Q: What is the target, and where does the binder sit?

A: It is an ImmA/IrrE family metallo-endopeptidase from Bacillales, possibly a single domain of it. The binder, a nanobody, covers a site made of a short strand, its flanking loops and several helices. All structures and binding effects here are computed, not measured, and may be mistaken.

Q: Here is the target: MDLEVDSKLQQITSTLQARAGSRVNVILESNFPGKRIAGGKYNMGTDTITMYIDEIKRQCKMLFKSLEYFYEYFTVVFAHELGHAEDQELEGLADRMDTAEDFERKQIALRIEENAWCIAKELIPDLDSNFIHEIIEESLLYYRDQVKTETVSVPACIIP

And here is the starting nanobody, our first template: EVQLVESGGGLVQPGGSLRLSCAASGFTLSRYPTAWFRQAPGKEREFVAESDTDGNIEYGASVVGRFTMSRDDSKNTVYLQMNSLRAEDTAVYYCAADLQPDRPGGIEYWGQGTLVTVSS

The two are predicted to dock like this:
Amino acid sequence: MDLEVDSKLQQITSTLQARAGSRVNVILESNFPGKRIAGGKYNMGTDTITMYIDEIKRQCKMLFKSLEYFYEYFTVVFAHELGHAEDQELEGLADRMDTAEDFERKQIALRIEENAWCIAKELIPDLDSNFIHEIIEESLLYYRDQVKTETVSVPACIIP
Amino acid sequence: EVQLVESGGGLVQPGGSLRLSCAASGFTLSRYPTAWFRQAPGKEREFVAESDTDGNIEYGASVVGRFTMSRDDSKNTVYLQMNSLRAEDTAVYYCAADLQPDRPGGIEYWGQGTLVTVSS
């Protein structure tokens, strides 16, 4: 099911980039070439988002049991990567993470993901809020578990 | 400023050897999984080798037994020793660090690449 990837997916990425005012480079590939599983990656060095279409389909099937919502799911995943690209705190957070002890590294990793989702939600106001919520909760589960905090209800989008 | 800079590429004859270097500045390579990838013209990127943070190394099937990845933490540098080079090893070689390896969809750094040409 890789026949229709180029035109509608390109329209989605162009639309969201315009909405964000972003100059990020966007690449669509079949799968992440490494041993890790990735739906998308943001390369900080080249300001480039790469979307891995076959993995995104796999994730969509895992979460929603079909490809019925593939384009909506792709939109949410891309908005998340745009969230990284447009996060003004990212470089500083990554720098702090490099020198931090293990627990603080986990806290910073969670903050990076929360920031990305905060920005992403602003880019996709037309998508169903429950759909977005389910994806965000699944995405953050691991990171929240790593910090062992009981106060996870604090809104991520509070202005600093 | 975070940078990854590959070097050591060039023209080599089949059966020859090259050693690639990837020097990092602005972050500590040993804290992240670090990998070599390559891209031949007109093809998608291909996995070559990866070192995890514990120093365990995995290789792509096409290079196992011929390539050796290593790192020197005191120089914040990873290396790729390429032996018994073949024409199909011709590619731009990239090093990359995965800053959020625990879940898919994270941030990373890739270098600009260094060209290796194996010409018969």

Numbering runs sequentially along each chain, and all mutations are in the binder. How would glycine 26 to tyrosine with isoleucine 107 to leucine change engagement?

A: It is predicted to strengthen engagement, so this mutant becomes the template. In CDR3, Leu107 keeps isoleucine's packing against target Tyr42, Met44, His84 and Leu90 and also reaches Ile112. Position 26, in CDR1, makes no steady contact before or after. Leucine may fit this largely hydrophobic pocket better, though neither mutation is tested alone.

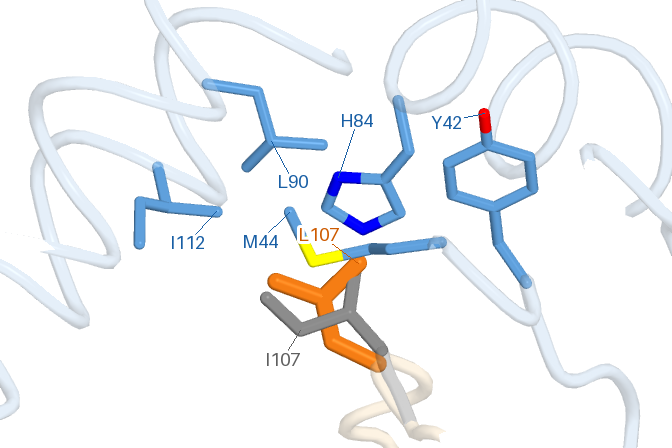
Isoleucine 107 to leucine, with the old side chain gray, the new one orange, and target Tyr42, Met44, His84, Leu90 and Ile112 blue. Throughout, dashed lines are the polar contacts of just the one model drawn; some don't hold up in repeat predictions, and the text doesn't count them.

Q: Would glutamate 50 to histidine with tyrosine 109 to phenylalanine be preferred over the template?

A: No, the template is predicted to bind far better, and the mutant has no reliable pose. Glu50 in CDR2 forms a salt bridge with target Arg36, while Tyr109 in CDR3 rests on target Met44 and Gly45. Losing the acid is a plausible cause, but the missing hydroxyl could also matter.

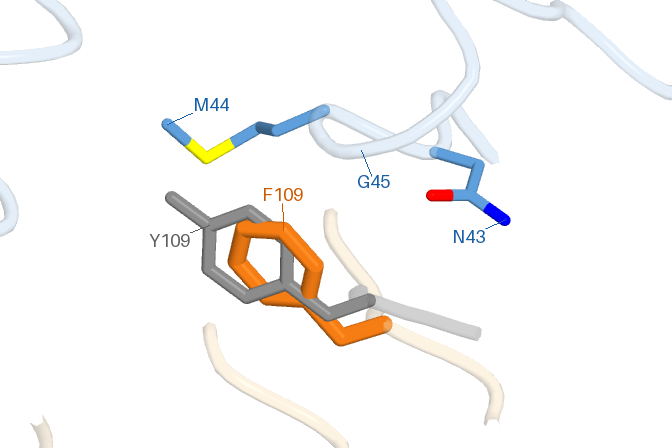
Tyrosine 109 to phenylalanine, near target Asn43, Met44 and Gly45.

Q: Claim: the glutamate 108 to aspartate mutant is a better binder than the template. Agree or disagree?

A: Disagree; predicted binding is about equal, and the template stays. The shorter CDR3 acid stops touching target Asn43 but keeps Lys41 and the backbone hydrogen bonds to Tyr42 and Met44. That backbone pairing probably matters more than the acid's length.

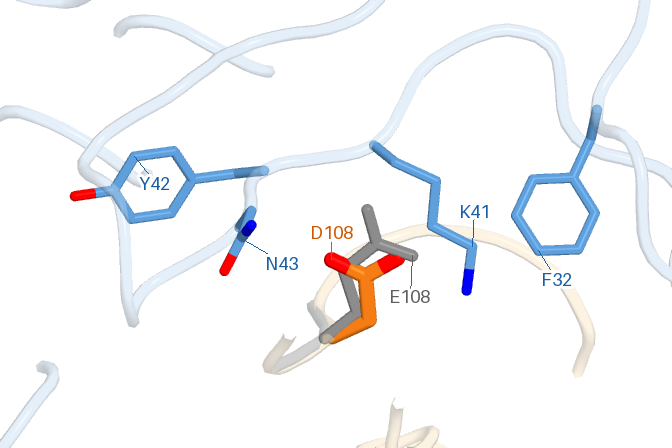
Glutamate 108 to aspartate, near target Lys41, Tyr42 and Asn43.

Q: What does tyrosine 32 to isoleucine with aspartate 102 to asparagine do to binding?

A: It greatly weakens predicted binding, leaving no dependable pose. In the template, Tyr32 in CDR1 hydrogen-bonds to and lies against target Asp98, and Asp102 in CDR3 does likewise with target Tyr142. The mutant gives up both a hydroxyl and a charge, and their effects cannot be separated here.

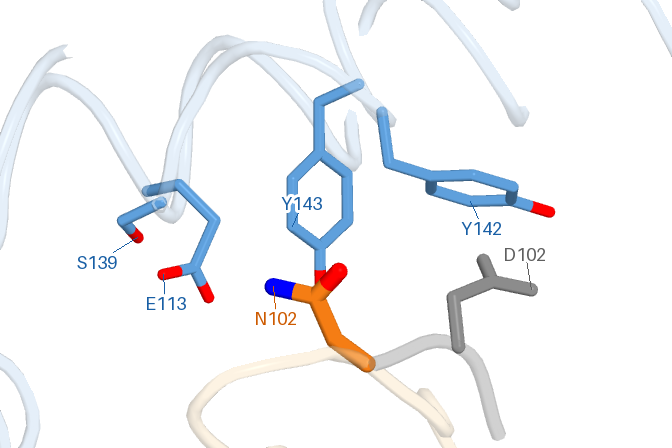
Aspartate 102 to asparagine, overlaid on the template's pose, near target Glu113, Tyr142 and Tyr143.

Q: How would glutamine 100 to leucine with leucine 107 to isoleucine change engagement?

A: Predicted engagement is essentially unchanged, so the template stays. Leu100 in CDR3 trades a hydrogen bond with target Glu113 for packing against Ala109, Ile112, Glu113 and Tyr143. Ile107 loses touch with target Tyr42 and Ile112. The gains and losses may cancel.

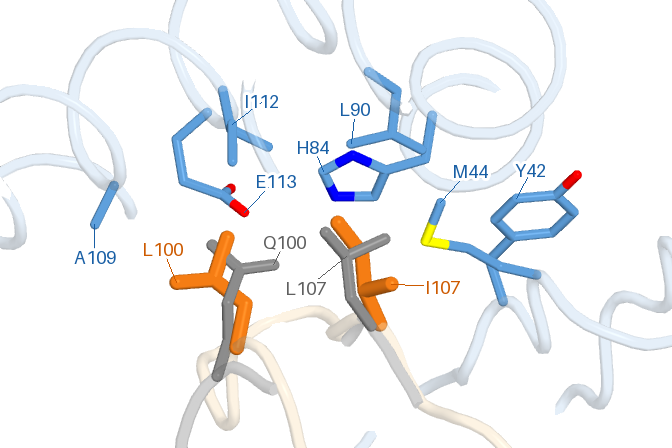
Glutamine 100 to leucine and leucine 107 to isoleucine, near target Tyr42, Leu90, Ile112 and Glu113.

Q: Would phenylalanine 27 to lysine with glycine 106 to tyrosine be preferred?

A: No, the template is expected to bind much better. Lys27 in CDR1 gains a hydrogen bond to the backbone of target Ala94, but Tyr106 loses glycine's backbone bond to target Tyr42 and only grazes the strand. The binder's Asp98 also loses its salt bridge to target Lys41. The ring may disturb strand pairing, though replacing Phe27 could also unsettle CDR1.

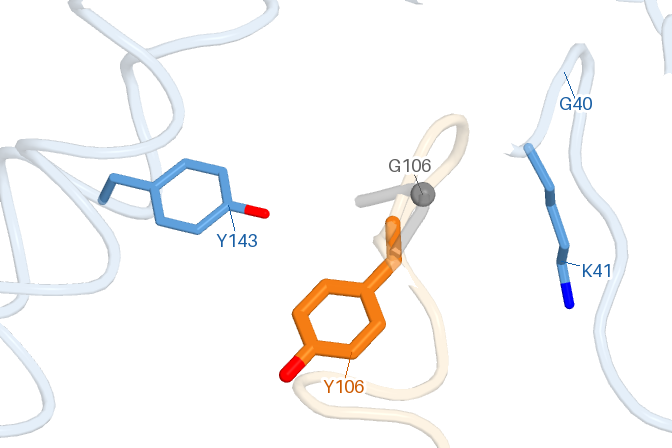
Glycine 106 to tyrosine, near target Gly40, Lys41 and Tyr143.

Q: Claim: the tyrosine 32 to alanine mutant binds better. Agree or disagree?

A: Disagree; it is predicted to bind worse. Alanine makes no steady contact, losing both the hydrogen bond and the packing with target Asp98. As the only mutation, it suggests that tyrosine's reach and hydroxyl suit this acidic spot.

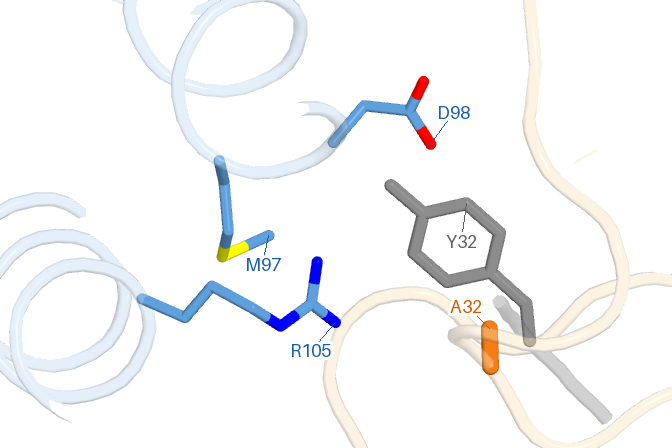
Tyrosine 32 to alanine, near target Met97, Asp98 and Arg105.

Q: What does proline 104 to tryptophan do to binding?

A: It strengthens predicted binding, and this mutant becomes the template. Pro104 in CDR3 only brushes target Ser139. Tryptophan lies against target Glu138 and Ser139, hydrogen-bonds to Tyr73 and forms a backbone bond with Gly40. Binder Arg103 also gains a backbone bond to target Gly39. The indole probably fills spare room, while removing proline frees a backbone NH for pairing.

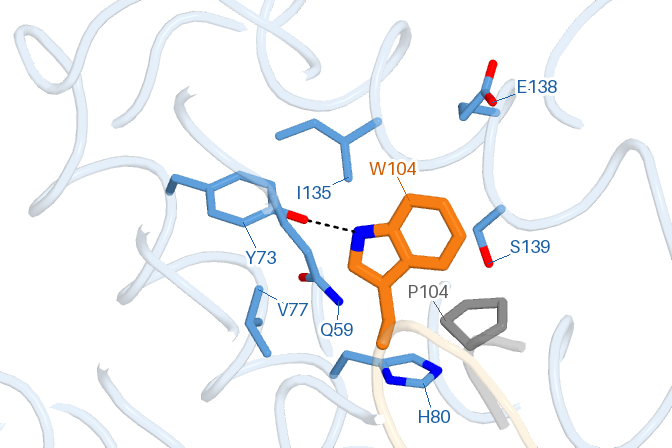
Proline 104 to tryptophan, near target Tyr73, Ile135, Glu138 and Ser139.

Q: How would aspartate 102 to asparagine with glutamate 108 to lysine change engagement?

A: It is predicted to weaken engagement sharply, with no trustworthy pose. Asp102 in the template now hydrogen-bonds to target Tyr143, and Glu108 lies against target Lys41. A lysine at 108 might repel Lys41, but the acid lost at 102 could be equally responsible.

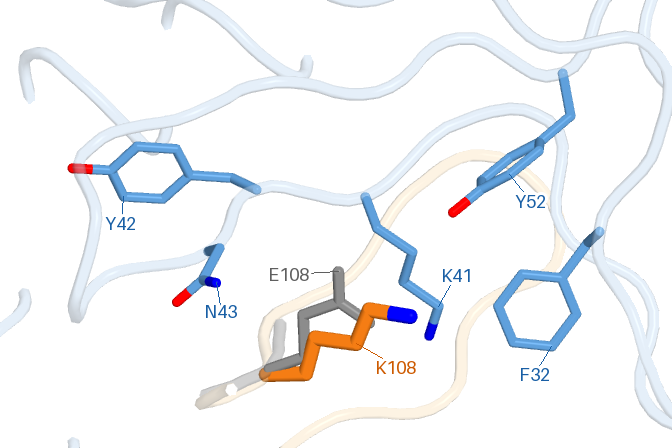
Glutamate 108 to lysine, near target Lys41, Tyr42 and Asn43.

Q: Would aspartate 102 to tryptophan with glycine 105 to threonine be preferred?

A: No, the prediction strongly favors the template. Trp102 rests on target Tyr142 and Tyr143 without aspartate's hydrogen bond. Thr105 in CDR3 swaps glycine's backbone bond to target Glu81 for a bond to His80 and some packing. Binder Trp104 loses its bond to target Tyr73, so the added bulk may be displacing the loop.

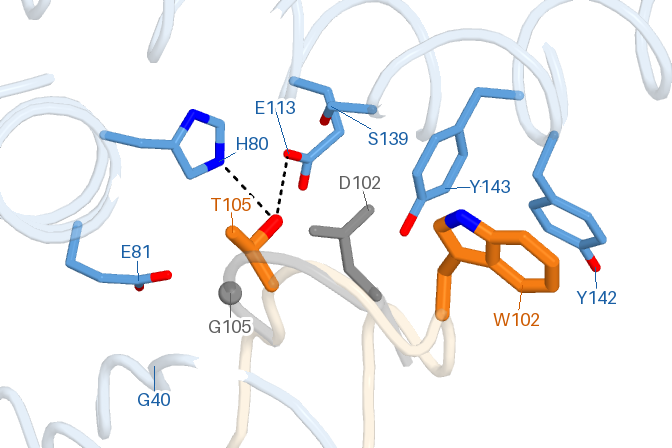
Aspartate 102 to tryptophan and glycine 105 to threonine, near target His80, Glu81, Tyr142 and Tyr143.

Q: Claim: arginine 103 to lysine with glycine 106 to arginine gives a better binder. Agree or disagree?

A: Disagree; it is predicted to bind far worse. Lys103 keeps the backbone bonds to target Gly39 and Gln59. Arg106 keeps its strand pairing and reaches the backbone of target Lys35 and Arg36, but brings positive charge near Arg36. Framework Phe37 of the binder loses contact with target Phe32 and Gly34. Crowding and repulsion are plausible, though neither mutation is isolated.

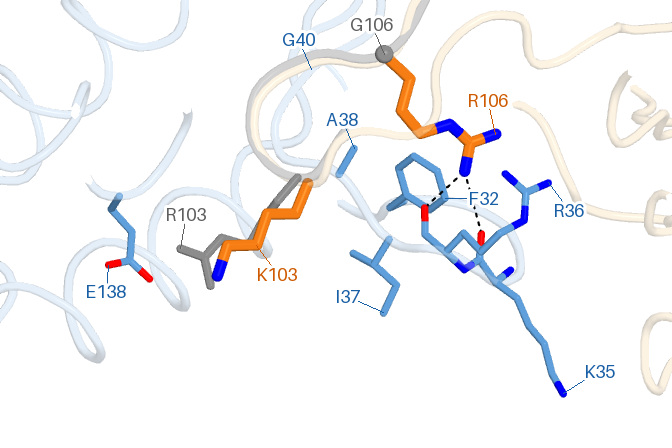
Arginine 103 to lysine and glycine 106 to arginine, near target Phe32, Lys35, Arg36 and Glu138.

Q: What does leucine 99 to arginine with tyrosine 109 to phenylalanine do to binding?

A: It weakens predicted binding severely. Leu99 in CDR3 lightly touches target Met44, Ala94 and Met97, whereas arginine hydrogen-bonds to the Ala94 backbone. Phe109 keeps target Gly45 but loses Met44, and binder Thr28 loses a hydrogen bond to target Asp98. A charge may sit poorly among those nonpolar neighbors, but the contacts do not settle the cause.

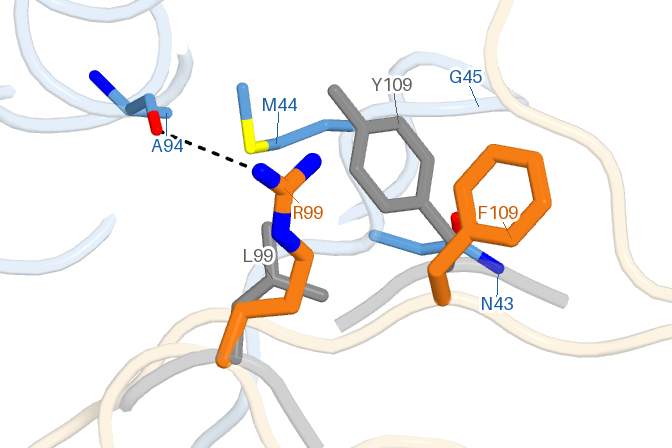
Leucine 99 to arginine and tyrosine 109 to phenylalanine, near target Met44, Gly45 and Ala94.

Q: How would glutamine 100 to lysine with tyrosine 109 to isoleucine change engagement?

A: It is predicted to strengthen engagement, and both mutations pass into the template. Lys100 turns the hydrogen bond with target Glu113 into a salt bridge, bonds to Tyr143, and extends its packing from Ala109 to Met97 and Ile112. Ile109 only skims the surface tyrosine rested on. Lysine's greasy stem and charged tip seem well matched here, although the gain belongs to the pair.

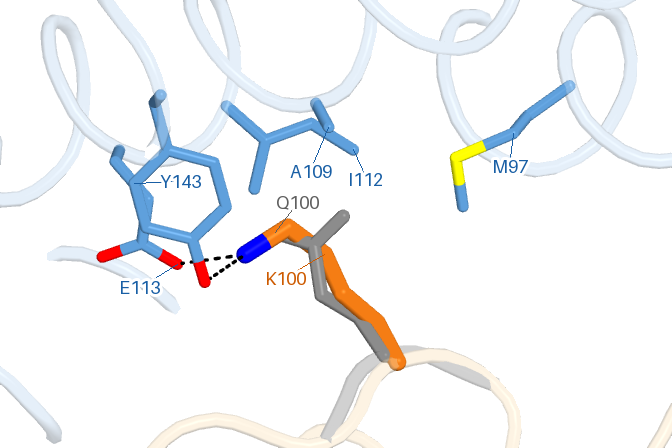
Glutamine 100 to lysine, near target Met97, Ile112, Glu113 and Tyr143.

Q: Would threonine 28 to aspartate with glycine 105 to phenylalanine be preferred?

A: No, the template is predicted to bind better. Asp28 in CDR1 keeps the backbone bond to target Asp98 but loses threonine's side-chain bond. Phe105 nestles against target Val77, His80, Glu81, Trp117 and Ser139, yet gives up glycine's backbone bonds to Glu81 and His84. The new packing apparently does not repay the losses.

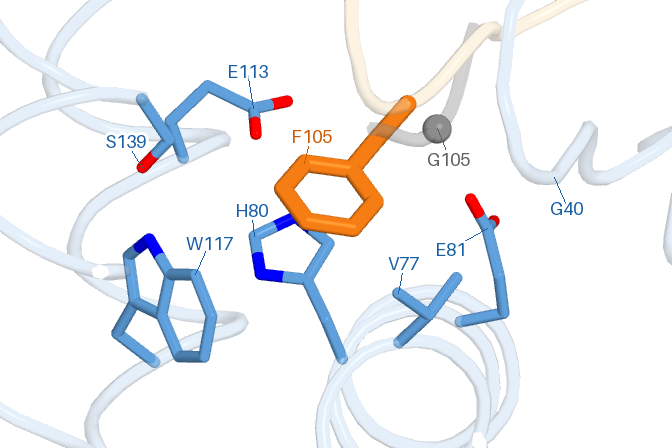
Glycine 105 to phenylalanine, near target Val77, His80, Glu81 and Trp117.

Q: Claim: the threonine 28 to arginine mutant binds better. Agree or disagree?

A: Disagree; it is expected to bind far worse, and no reliable pose emerges. Thr28 hydrogen-bonds to target Asp98 through both backbone and side chain. Arginine offers an opposite charge, but a short hydroxyl side chain probably suits the geometry better.

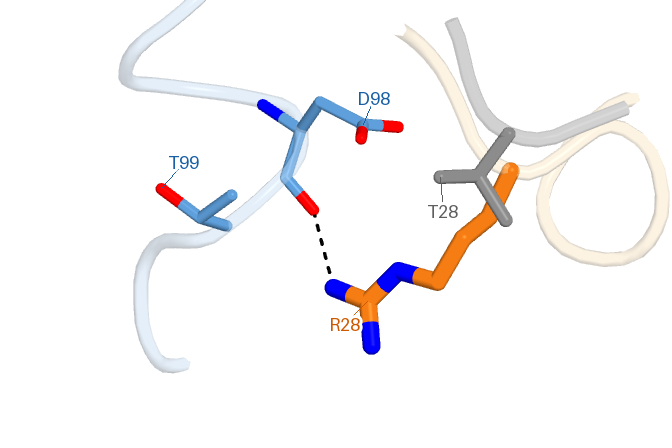
Threonine 28 to arginine, near target Asp98 and Thr99.

Q: What does glutamate 108 to tryptophan with isoleucine 109 to tyrosine do to binding?

A: It greatly weakens predicted binding. Trp108 keeps the backbone pairing and presses against target Phe32, Arg36 and Lys41, while Tyr109 regains Met44 and Gly45. However, binder Pro33 and Pro101 lose contact with target Arg36. The indole may disturb that arginine, and it removes an acid from a basic patch, though restoring tyrosine could contribute.

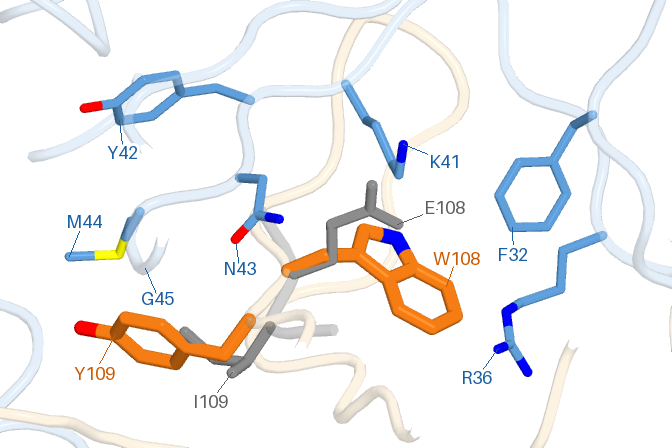
Glutamate 108 to tryptophan and isoleucine 109 to tyrosine, near target Phe32, Arg36, Lys41 and Met44.

Q: How would aspartate 98 to phenylalanine change engagement?

A: It is predicted to weaken engagement drastically, leaving the pose uncertain. The binder's Asp98, in CDR3, forms a salt bridge with target Arg36. Phenylalanine removes that charge and adds bulk, which suggests Arg36 needs a compact acidic partner here.

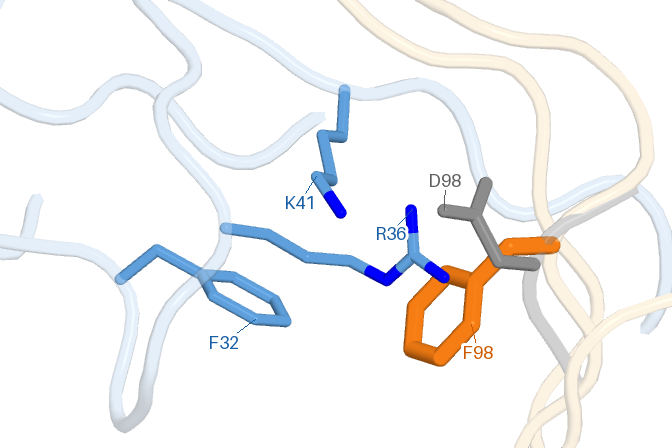
Binder aspartate 98 to phenylalanine, near target Phe32, Arg36 and Lys41.

Q: Would aspartate 102 to histidine be preferred?

A: No, the template is predicted to bind far better. Histidine lies against target Tyr142 and Tyr143 but loses the hydrogen bond to Tyr143, and binder Trp104 loses its bonds to target Gly40 and Tyr73. Despite sitting near the like charge of target Glu113, aspartate seems to hold the loop in shape.

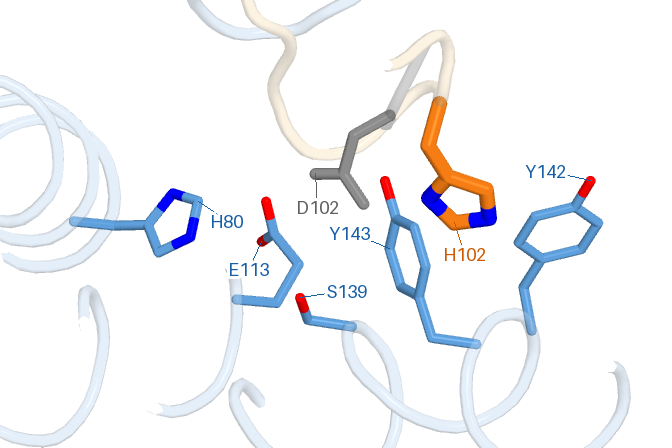
Aspartate 102 to histidine, near target Glu113, Tyr142 and Tyr143.

Q: Which design comes out best overall?

A: The template carrying glycine 26 to tyrosine, glutamine 100 to lysine, proline 104 to tryptophan, isoleucine 107 to leucine and tyrosine 109 to isoleucine. It is predicted to bind far better than the start, with a confidently modelled interface.

Its sequence is: EVQLVESGGGLVQPGGSLRLSCAASYFTLSRYPTAWFRQAPGKEREFVAESDTDGNIEYGASVVGRFTMSRDDSKNTVYLQMNSLRAEDTAVYYCAADLKPDRWGGLEIWGQGTLVTVSS

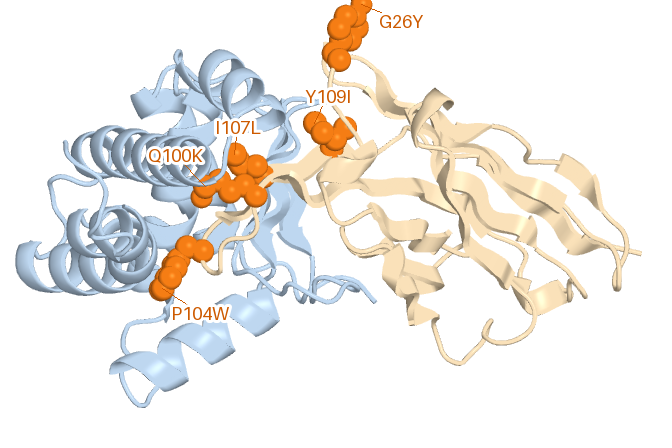
The final complex, with the target pale blue, the binder pale orange, and side chains that differ from the start as orange spheres.

Q: What does this target want from a binder?

A: The predictions favor a CDR3 whose backbone pairs with the target from Gly39 to Met44. Along it, they favor tryptophan at 104 beside target Tyr73, a compact aspartate at 102 for target Tyr143, and an acid of either length at 108. With support only from paired mutations, they also favor lysine at 100 facing target Glu113, leucine at 107 in the hydrophobic pocket, and glycines at 105 and 106.

Around that core, target Arg36 favors the binder's Asp98 and probably Glu50, while the target's own Asp98 favors hydroxyls from binder Thr28 and Tyr32. The predictions argue against removing those acids or hydroxyls, bringing positive charge near target Arg36 or Lys41, and adding bulk that gains packing at the cost of existing hydrogen bonds.